The target is a tetratricopeptide repeat protein from Calditrichota.

Target sequence: MSEMLGNRYFLARQFDKALQYFETALEQAPDNYRIKKRLIICYVYVGQIERALSFFYDIVKVDPFIIINTDPYYDDCPCLDMIPDWESRLNGEASKKEIYETLGMLYLFCERKKSIEYFRKALNETSYKATINSILKRLNALNTMKSHL

Starting antibody Fv, numbered sequentially along each chain: VH: EVQLQESGPSLVKPSQTLSLTCSVTGDSISSLYWSWIRKFPGNKLEYMGYISNDDFPEYHPSLKSRISITRDTSKNQYYLQLNSVTTEDTATYYCARISSYYWGQGTSVTVSS VL: DIVLTQSPATLSVTPGDSVSLSCRASQSFLFLLHWYQQKSHESPRLLIKYASLRFSGIPSRFSGSGSGTDFTLSINSVETEDFGMYFCQQGYQDLETFGGGTKLEIK

Predicted starting complex, target first:
């Protein structure tokens, strides 16, 4: 019920409402990675970047391929729409650390090399160096095939 | 459903090596993080260390000189070795997969002469 | 490197009381804080993850709050089955260490 309503609002791009239903659904299914992945997107949209980064890191500690294997079109991921908006903010007045962290997260759904590039830039700005270094360690170590799981 | 089960001796003499086995069913240990945690008689928990999918463990700094965590993916088991034990190593030992919140039932180990 | 300091060390209460348990970190680590309950002779039981998200089957009288360095576990109207040890655990580093614990006991 809660996951279905969350998915409905997610497809409608009402991420603030989707967020509420997904959090409720996760209480009942705490290992549901479909919900966790979509929660990252919802948190980014509503500007809760620290929560997004917390969920992102927890997934990457488990298995980065959970995010990497996302098909942006089949899985209806809005990352392709959100990335240009966040990239345009680099020309503005916003804090670069939050922008780099966010682009690092969003790009892992679409393009691993860009994700790594932005997380490296985030290291120079972030308050969360240990987390970002751990993410980078795991992403750089992906020389073996785990996507078949 | 994932299940973890500890096995090994309940009594070990000082200066010996404590060796424990965690047998895992319901999932493969070839990926994710697999941990050893212990609870002392005073109810303190210590995260001893883990082994990950890259087979490189990380250990609590106080244990680093005498601990080893290894795995055997063909048996779906992972292991704790704690060298040169003293009475201060008396504890209940748990294997766990913290990222998915699965814990073994624990095994009580006493170190005494 | 990360030190988790739990306070108080012991909290004596009567069933029906509401309580707050504190976990403080030596450095900021987002919302990567989890709360466990452990009763005698049992394995630790996850209560709260990501500072505020209740785990499956956890009663609504348990709630978590905080971020960064200051985290709180609240129990609204303590029940007799709630007595035992409570631990916070950080997920900020790969070595996910525990706090020293708070013992919740009957007054």
């Amino acid at each position: 019920m809660s996951e279905m309503l969350g998915n409905r609002y997610f497809l409608a791009r009402q991420f603030d409402k989707a967020l509420q239903y997904f959090e409720t659904a996760l209480e009942q299914a705490p290992d549901n990675y479909r919900i966790k992945k979509r929660l990252i997107i919802c948190y980014v949209y509503v500007g809760q970047i620290e929560r997004a980064l917390s969920f992102f890191y927890d997934i990457v500690k488990v298995d980065p391929f959970i995010i990497i294997n996302t098909d942006p079109y089949y899985d209806d991921c809005p990352c392709l729409d959100m990335i240009p908006d966040w990239e345009s903010r680099l020309n503005g007045e916003a804090s670069k650390k939050e922008i780099y962290e966010t682009l690092g997260m969003l790009y892992l759904f679409c393009e691993r090399k860009k994700s790594i590039e932005y997380f490296r830039k985030a290291l120079n700005e972030t308050s969360y160096k240990a987390t970002i270094n751990s993410i980078l360690k795991r992403l750089n170590a992906l020389n073996t095939m785990k996507s078949h799981l | 459903e994932v299940q973890l089960q500890e096995s090994g001796p309940s009594l070990v003499k000082p200066s010996q090596t404590l060796s424990l086995t965690c047998s895992v069913t319901g999932d493969s240990i070839s990926s994710l993080y697999w941990s050893w945690i212990r609870k002392f008689p005073g109810n303190k928990l210590e995260y001893m260390g883990y082994i990950s999918n890259d087979d490189f463990p990380e250990y609590h700094p106080s244990l680093k000189s005498r601990i080893s965590i290894t795995r055997d993916t063909s048996k779906n088991q992972y292991y704790l070795q704690l060298n040169s034990v003293t009475t201060e190593d008396t504890a209940t030992y748990y294997c766990a997969r913290i990222s998915s919140y699965y814990w073994g039932q624990g095994t009580s180990v006493t170190v005494s002469s | 490197d990360i030190v988790l300091t739990q306070s108080p060390a012991t909290l004596s209460v009567t069933p029906g009381d509401s309580v707050s348990l504190s976990c403080r970190a030596s450095q900021s680590f987002l919302f990567l804080l989890h709360w466990y309950q452990q009763k005698s002779h049992e394995s630790p039981r996850l209560l709260i993850k990501y500072a505020s998200l209740r785990f499956s089957g956890i009663p609504s009288r348990f709630s978590g709050s905080g971020s960064g360095t200051d985290f709180t576990l609240s129990i609204n109207s303590v029940e007799t089955e709630d007595f035992g040890m409570y631990f916070c655990q950080q997920g900020y580093q790969d070595l996910e260490t525990f706090g020293g614990g708070t013992k919740l006991e009957i007054k």

Every structure and binding effect described here is a computational prediction, not a measurement.

## Variant 1: heavy-chain 53

With aspartate in place of heavy-chain Asn53, the complex is predicted to form far less readily than with the starting design, which remains the current lead. This CDR-H2 asparagine makes no stable target contact, and the variant cannot be placed reliably on the target. The added negative charge may be unwelcome, but the contacts do not explain the loss.

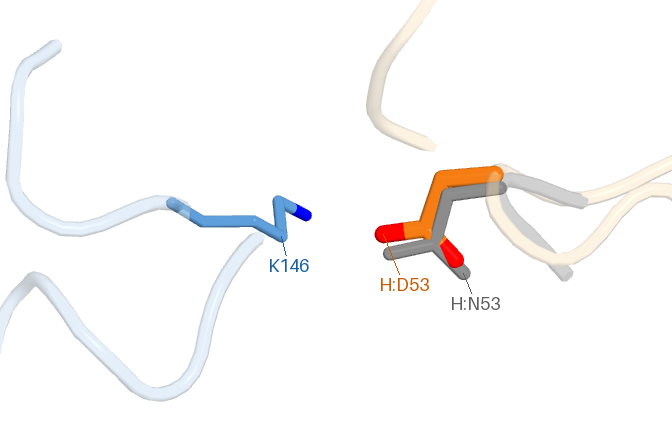
Aspartate in place of heavy-chain Asn53, overlaid on the earlier pose near target Lys146, with the old side chain gray, the new one orange and the target blue. Here and below, any dashes link polar atoms that lie close in one sampled model; the text counts only contacts that most of the models share.

## Variant 2: light-chain 52 and 91

Threonine in place of light-chain Ser52, with asparagine in place of light-chain Gly91, behaves in the model as a compromised binder, and the current lead stands. Ser52 in CDR-L2 only grazes target Arg51, whereas the backbone of Gly91 in CDR-L3 hydrogen-bonds to target Lys61. The variant has no dependable pose. A side chain at 91 may crowd that backbone contact, although neither edit is tested alone.

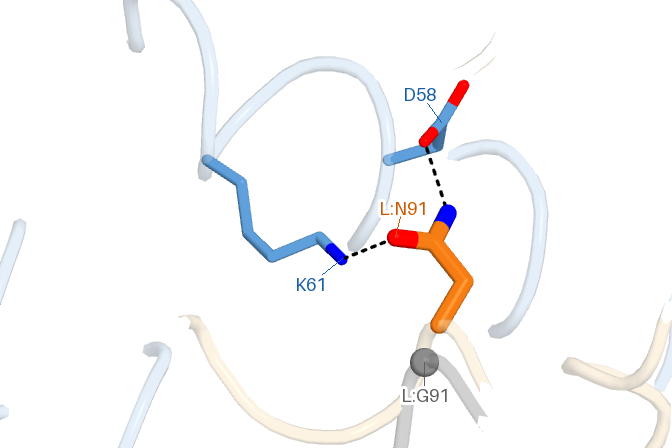
Asparagine in place of light-chain Gly91, with target Asp58 and Lys61.

## Variant 3: light-chain 93

Glycine in place of light-chain Gln93 probably binds more tightly, according to the prediction, and is carried forward. The CDR-L3 glutamine merely brushes target Lys61, while the glycine hydrogen-bonds to it through the backbone. Glycine's flexibility plausibly lets the loop turn a carbonyl toward the lysine. Elsewhere, heavy-chain Tyr50 gains a hydrogen bond to target Arg138, and heavy-chain Glu58 a salt bridge with target Lys137.

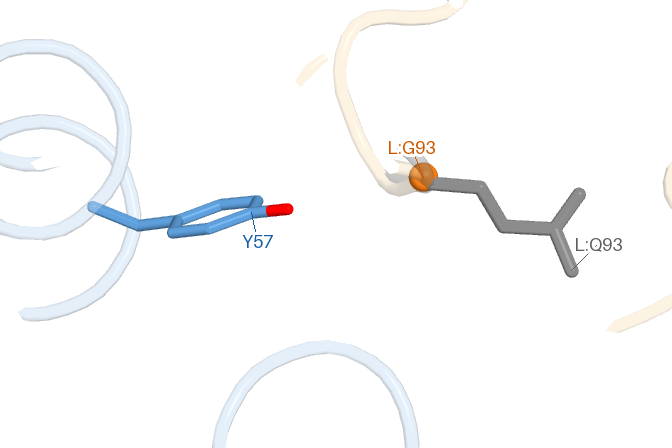
Glycine in place of light-chain Gln93, with target Tyr57.

## Variant 4: light-chain 28 and 50

Tyrosine in place of light-chain Ser28, with histidine in place of light-chain Tyr50, yields a much looser predicted binder, so neither is kept. Ser28 in CDR-L1 makes only marginal contact with target Tyr128. Tyr50 in CDR-L2 lies against target Phe55 and Asp58 and hydrogen-bonds to the aspartate. No reliable pose emerges. The shorter histidine may fail to combine these roles, but added bulk at 28 could also contribute.

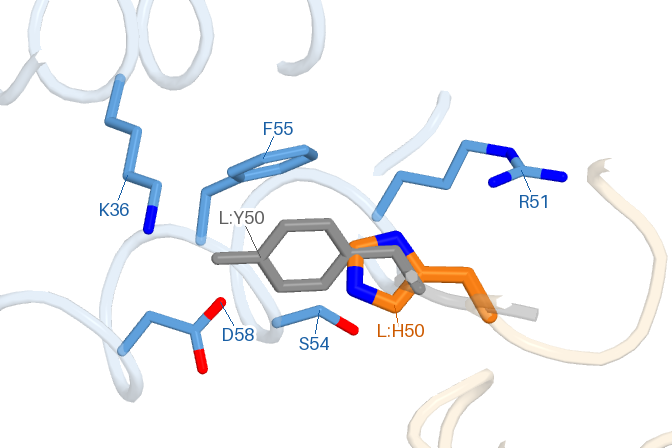
Histidine in place of light-chain Tyr50, with target Lys36, Arg51, Ser54, Phe55 and Asp58.

## Variant 5: heavy-chain 98 and light-chain 54

With histidine in place of heavy-chain Ile98 and serine in place of light-chain Arg54, predicted engagement with the target intensifies, and both edits enter the current lead. Ile98 in CDR-H3 has no persistent contact, whereas histidine hydrogen-bonds to target Tyr33 and packs against it and target Val62. A polar ring suits a neighbor that offers both an aromatic face and a hydroxyl. Light-chain 54 only skims target Glu27 before and after.

Heavy-chain Leu32 also gains packing with target Tyr33, while heavy-chain Arg97 packs against target Asp31 and heavy-chain Ser99 hydrogen-bonds to it. These gains point toward the histidine, though its effect is not isolated.

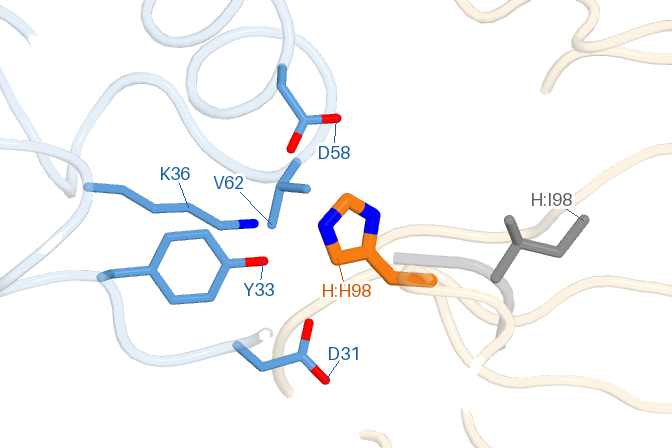
Histidine in place of heavy-chain Ile98, with target Asp31, Tyr33, Lys36, Asp58 and Val62.

## Variant 6: light-chain 50 and 94

If the binder takes arginine in place of light-chain Tyr50 and serine in place of light-chain Asp94, the complex is expected to form far less readily. Both are dropped. In the current lead, Tyr50 hydrogen-bonds to target Lys36 as well as Asp58, and Asp94 in CDR-L3 pairs with target Lys137 and Arg138 and hydrogen-bonds to Ser134. The variant's placement is uncertain. Serine cannot form those salt bridges, and arginine would bring positive charge near Lys36, so either edit could be costly.

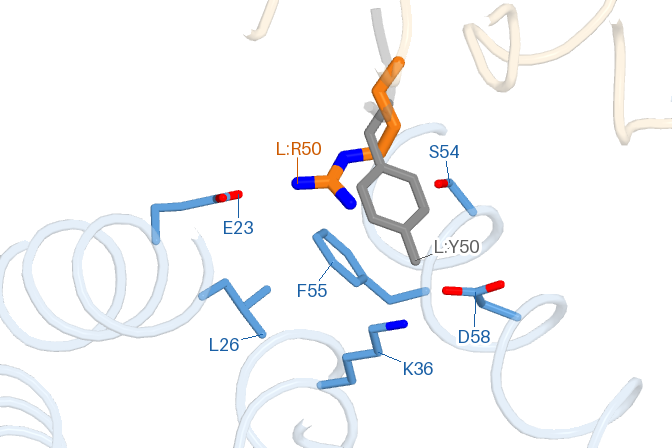
Arginine in place of light-chain Tyr50, with target Glu23, Leu26, Lys36, Ser54, Phe55 and Asp58.

## Variant 7: heavy-chain 55 and light-chain 55

Glycine in place of heavy-chain Asp55, with methionine in place of light-chain Phe55, behaves computationally as an improved binder and becomes the current lead. The CDR-H2 glycine gives up the aspartate's packing against target Met145. The CDR-L2 methionine keeps the phenylalanine's contact with target Pro30 but not with Glu27.

Heavy-chain Leu32 trades target Val62 for Asp31, heavy-chain Tyr33 gains a hydrogen bond to the backbone of target Lys61, and light-chain Leu30 reaches target Ser54. The heavy-chain Tyr50 and Glu58 bonds gained in variant 3 disappear. Greater flexibility may let the binder settle better, but these mixed changes give no clear cause.

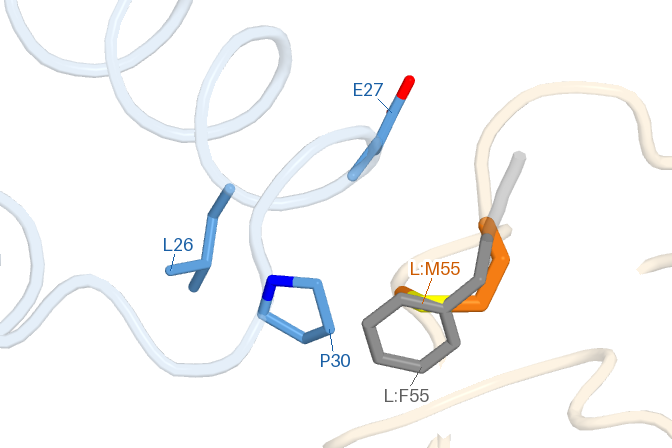
Methionine in place of light-chain Phe55, with target Leu26, Glu27 and Pro30.

## Variant 8: light-chain 50

Glutamine in place of light-chain Tyr50 is predicted to bind more loosely than the current lead and is not retained. It still packs against target Phe55 and Asp58, but the hydrogen bonds to target Lys36 and Asp58 give way to backbone-mediated ones with Arg51 and Ser54. The pose shifts, and heavy-chain Leu32 leaves target Asp31 and Tyr33 for Val62. This single edit suggests that tyrosine's rigid ring and distant hydroxyl help position the whole binder.

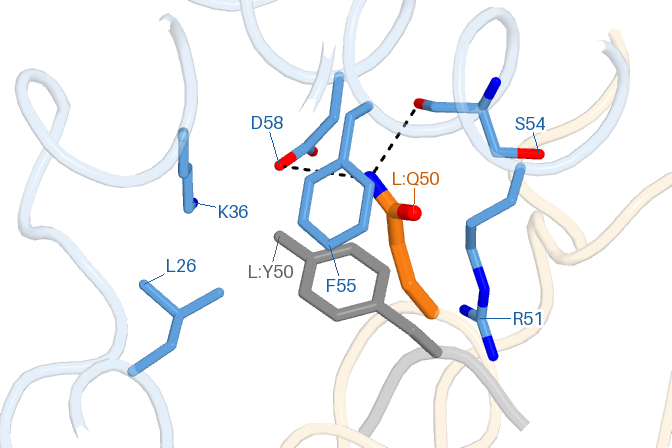
Glutamine in place of light-chain Tyr50, with target Leu26, Lys36, Arg51, Ser54, Phe55 and Asp58.

## Variant 9: heavy-chain 33 and light-chain 92

Glutamate in place of heavy-chain Tyr33, with alanine in place of light-chain Tyr92, gives a far looser binder in the model and is set aside. The CDR-H1 tyrosine bonds to the backbone of target Lys61 and packs against Val62, which glutamate scarcely reaches. Tyr92 in CDR-L3 packs against and hydrogen-bonds to target Tyr57 and Thr131, leaving alanine with only faint contact. New hydrogen bonds elsewhere apparently cannot offset the combined loss of these aromatic side chains.

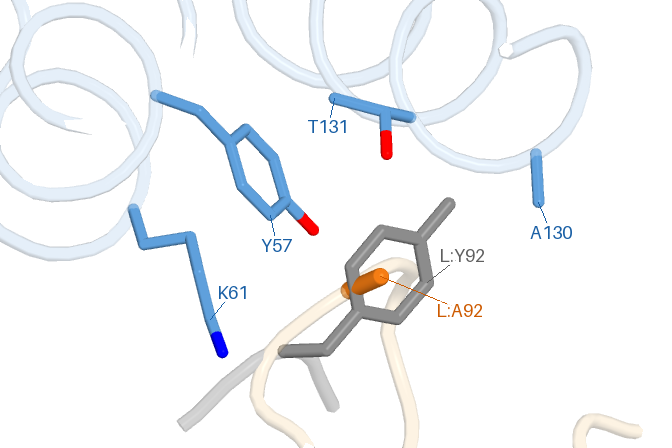
Alanine in place of light-chain Tyr92, with target Tyr57, Lys61, Ala130 and Thr131.

## Variant 10: heavy-chain 30 and 56

With threonine in place of heavy-chain Ser30 and aspartate in place of heavy-chain Phe56, modelled engagement strengthens, and this variant becomes the current lead. Position 30 in CDR-H1 has no lasting target contact either way. Phe56 in CDR-H2 just brushes target Leu149, and aspartate makes no steady contact. Replacing a largely unused hydrophobic ring may help, but the contacts do not account for the gain.

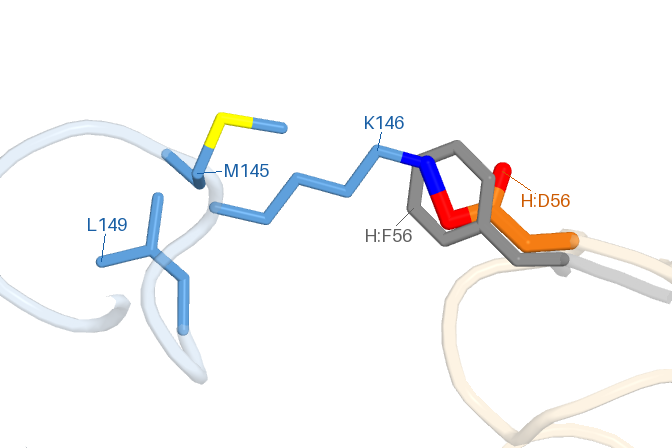
Aspartate in place of heavy-chain Phe56, with target Met145, Lys146 and Leu149.

## Variant 11: position 32 of both chains

With proline in place of heavy-chain Leu32 and glycine in place of light-chain Leu32, the complex is predicted to form much less readily, and the current lead is unchanged. The heavy-chain leucine rests on target Asp31 and Tyr33, and the light-chain leucine on target Ser54, Tyr57 and Asp58. The variant finds no convincing pose. Proline could distort CDR-H1 and glycine could leave a gap at CDR-L1, but their effects cannot be separated.

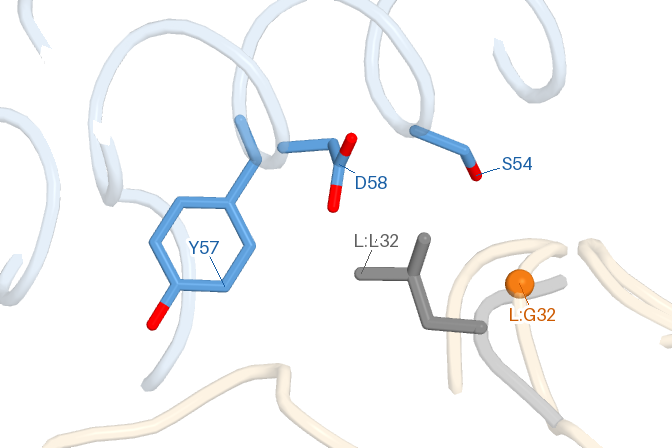
Glycine in place of light-chain Leu32, with target Ser54, Tyr57 and Asp58.

## Variant 12: light-chain 50 and 91

Arginine in place of light-chain Tyr50, with tryptophan in place of light-chain Gly91, behaves as a severely compromised binder in the prediction and is discarded. Tyr50 now packs against target Leu26, Lys36, Phe55 and Asp58 while keeping its hydrogen bonds, and Gly91 still bonds to target Lys61. No trustworthy pose results. Arginine may fit the partly hydrophobic site poorly, and tryptophan may obstruct the backbone's approach to the lysine.

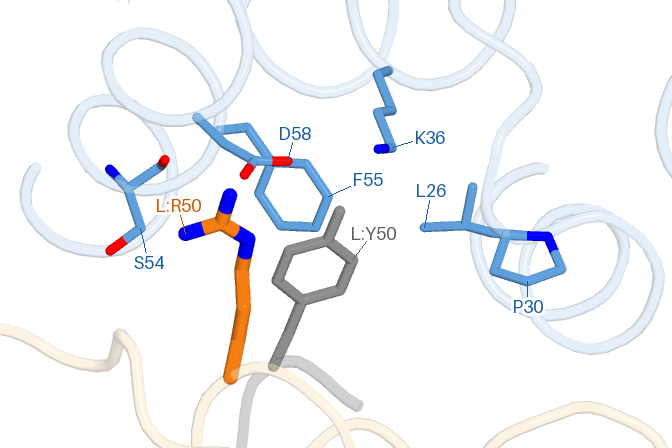
Arginine in place of light-chain Tyr50, overlaid on the earlier pose with target Leu26, Pro30, Lys36, Ser54, Phe55 and Asp58.

## Variant 13: light-chain 32 and 50

Threonine in place of light-chain Leu32, with valine in place of light-chain Tyr50, is expected to be far looser than the current lead, which stays. Both original residues pack against the target helix bearing Asp58, and the variant cannot be positioned with confidence. The shorter, beta-branched replacements probably cover that helix poorly, and valine cannot supply tyrosine's side-chain hydrogen bonds.

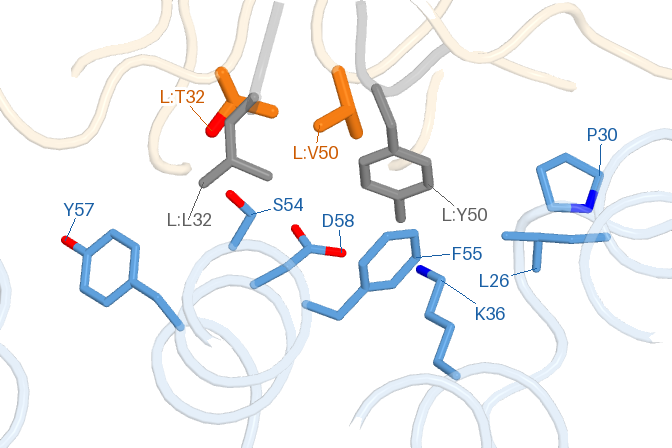
Valine in place of light-chain Tyr50 and threonine in place of light-chain Leu32, overlaid on the earlier pose with target Leu26, Pro30, Lys36, Ser54, Phe55, Tyr57 and Asp58.

## Variant 14: light-chain 30

Tryptophan in place of light-chain Leu30 yields a much looser modelled binder and is not kept. The CDR-L1 leucine packs against target Glu50, Leu53, Ser54 and Tyr128. Tryptophan loses Ser54 and reaches Thr131 and Ile132. Meanwhile, light-chain Leu32, Lys49 and Tyr50 lose packing with target Asp58, Pro30 and Leu26, respectively. The larger ring seems to gain local contact by levering neighboring parts of the light chain away.

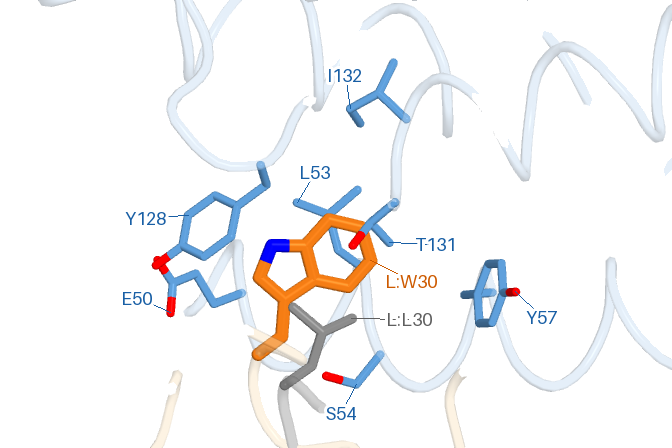
Tryptophan in place of light-chain Leu30, with target Glu50, Leu53, Ser54, Tyr57, Tyr128, Thr131 and Ile132.

## What the predictions favor

The best design is variant 10, which has a confidently modelled interface and is predicted to bind far better than the start. It carries heavy-chain Thr30, Gly55, Asp56 and His98, and light-chain Ser54, Met55 and Gly93.

Its sequence is: VH: EVQLQESGPSLVKPSQTLSLTCSVTGDSITSLYWSWIRKFPGNKLEYMGYISNDGDPEYHPSLKSRISITRDTSKNQYYLQLNSVTTEDTATYYCARHSSYYWGQGTSVTVSS VL: DIVLTQSPATLSVTPGDSVSLSCRASQSFLFLLHWYQQKSHESPRLLIKYASLSMSGIPSRFSGSGSGTDFTLSINSVETEDFGMYFCQQGYGDLETFGGGTKLEIK

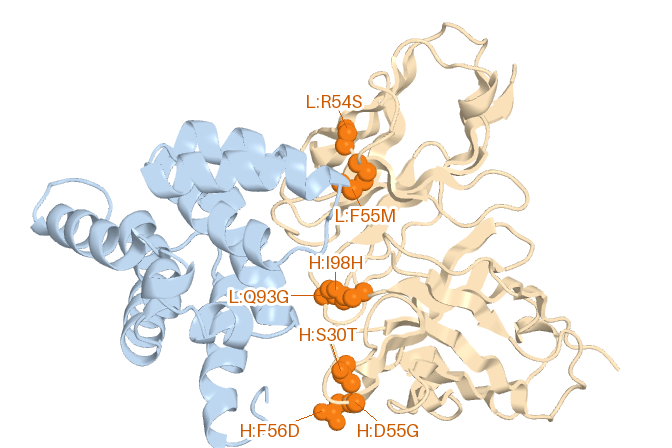
The whole final complex, with the target pale blue, the binder pale orange and side chains that differ from the start as orange spheres.

The predictions favor a light chain fitted closely to the target helix running from Glu50 to Val62. Light-chain 50 prefers tyrosine, which combines packing with hydrogen bonds to target Lys36 and Asp58. Leucines at light-chain 30 and 32 and aromatic residues at 31 and 92 extend the packed surface. Glycines at light-chain 91 and 93 present backbone to target Lys61, while light-chain Glu96 and Asp94 supply negative charge for target Lys61 and Arg138.

On the heavy chain, the favored design sets Leu32, Arg97 and Ser99 around target Asp31, Tyr33 against target Val62, and Asn53 in a hydrogen bond with target His148. Histidine at heavy-chain 98 accompanies an improvement, although its contacts do not persist in the final model.

Single edits argue against aspartate at heavy-chain 53, glutamine at light-chain 50 and tryptophan at light-chain 30. Paired edits caution, less decisively, against other replacements of light-chain Tyr50, side chains at light-chain 91, and removal of the contacting leucines, tyrosines or light-chain Asp94. The predicted gains come from editing peripheral or lightly engaged positions while leaving this core intact.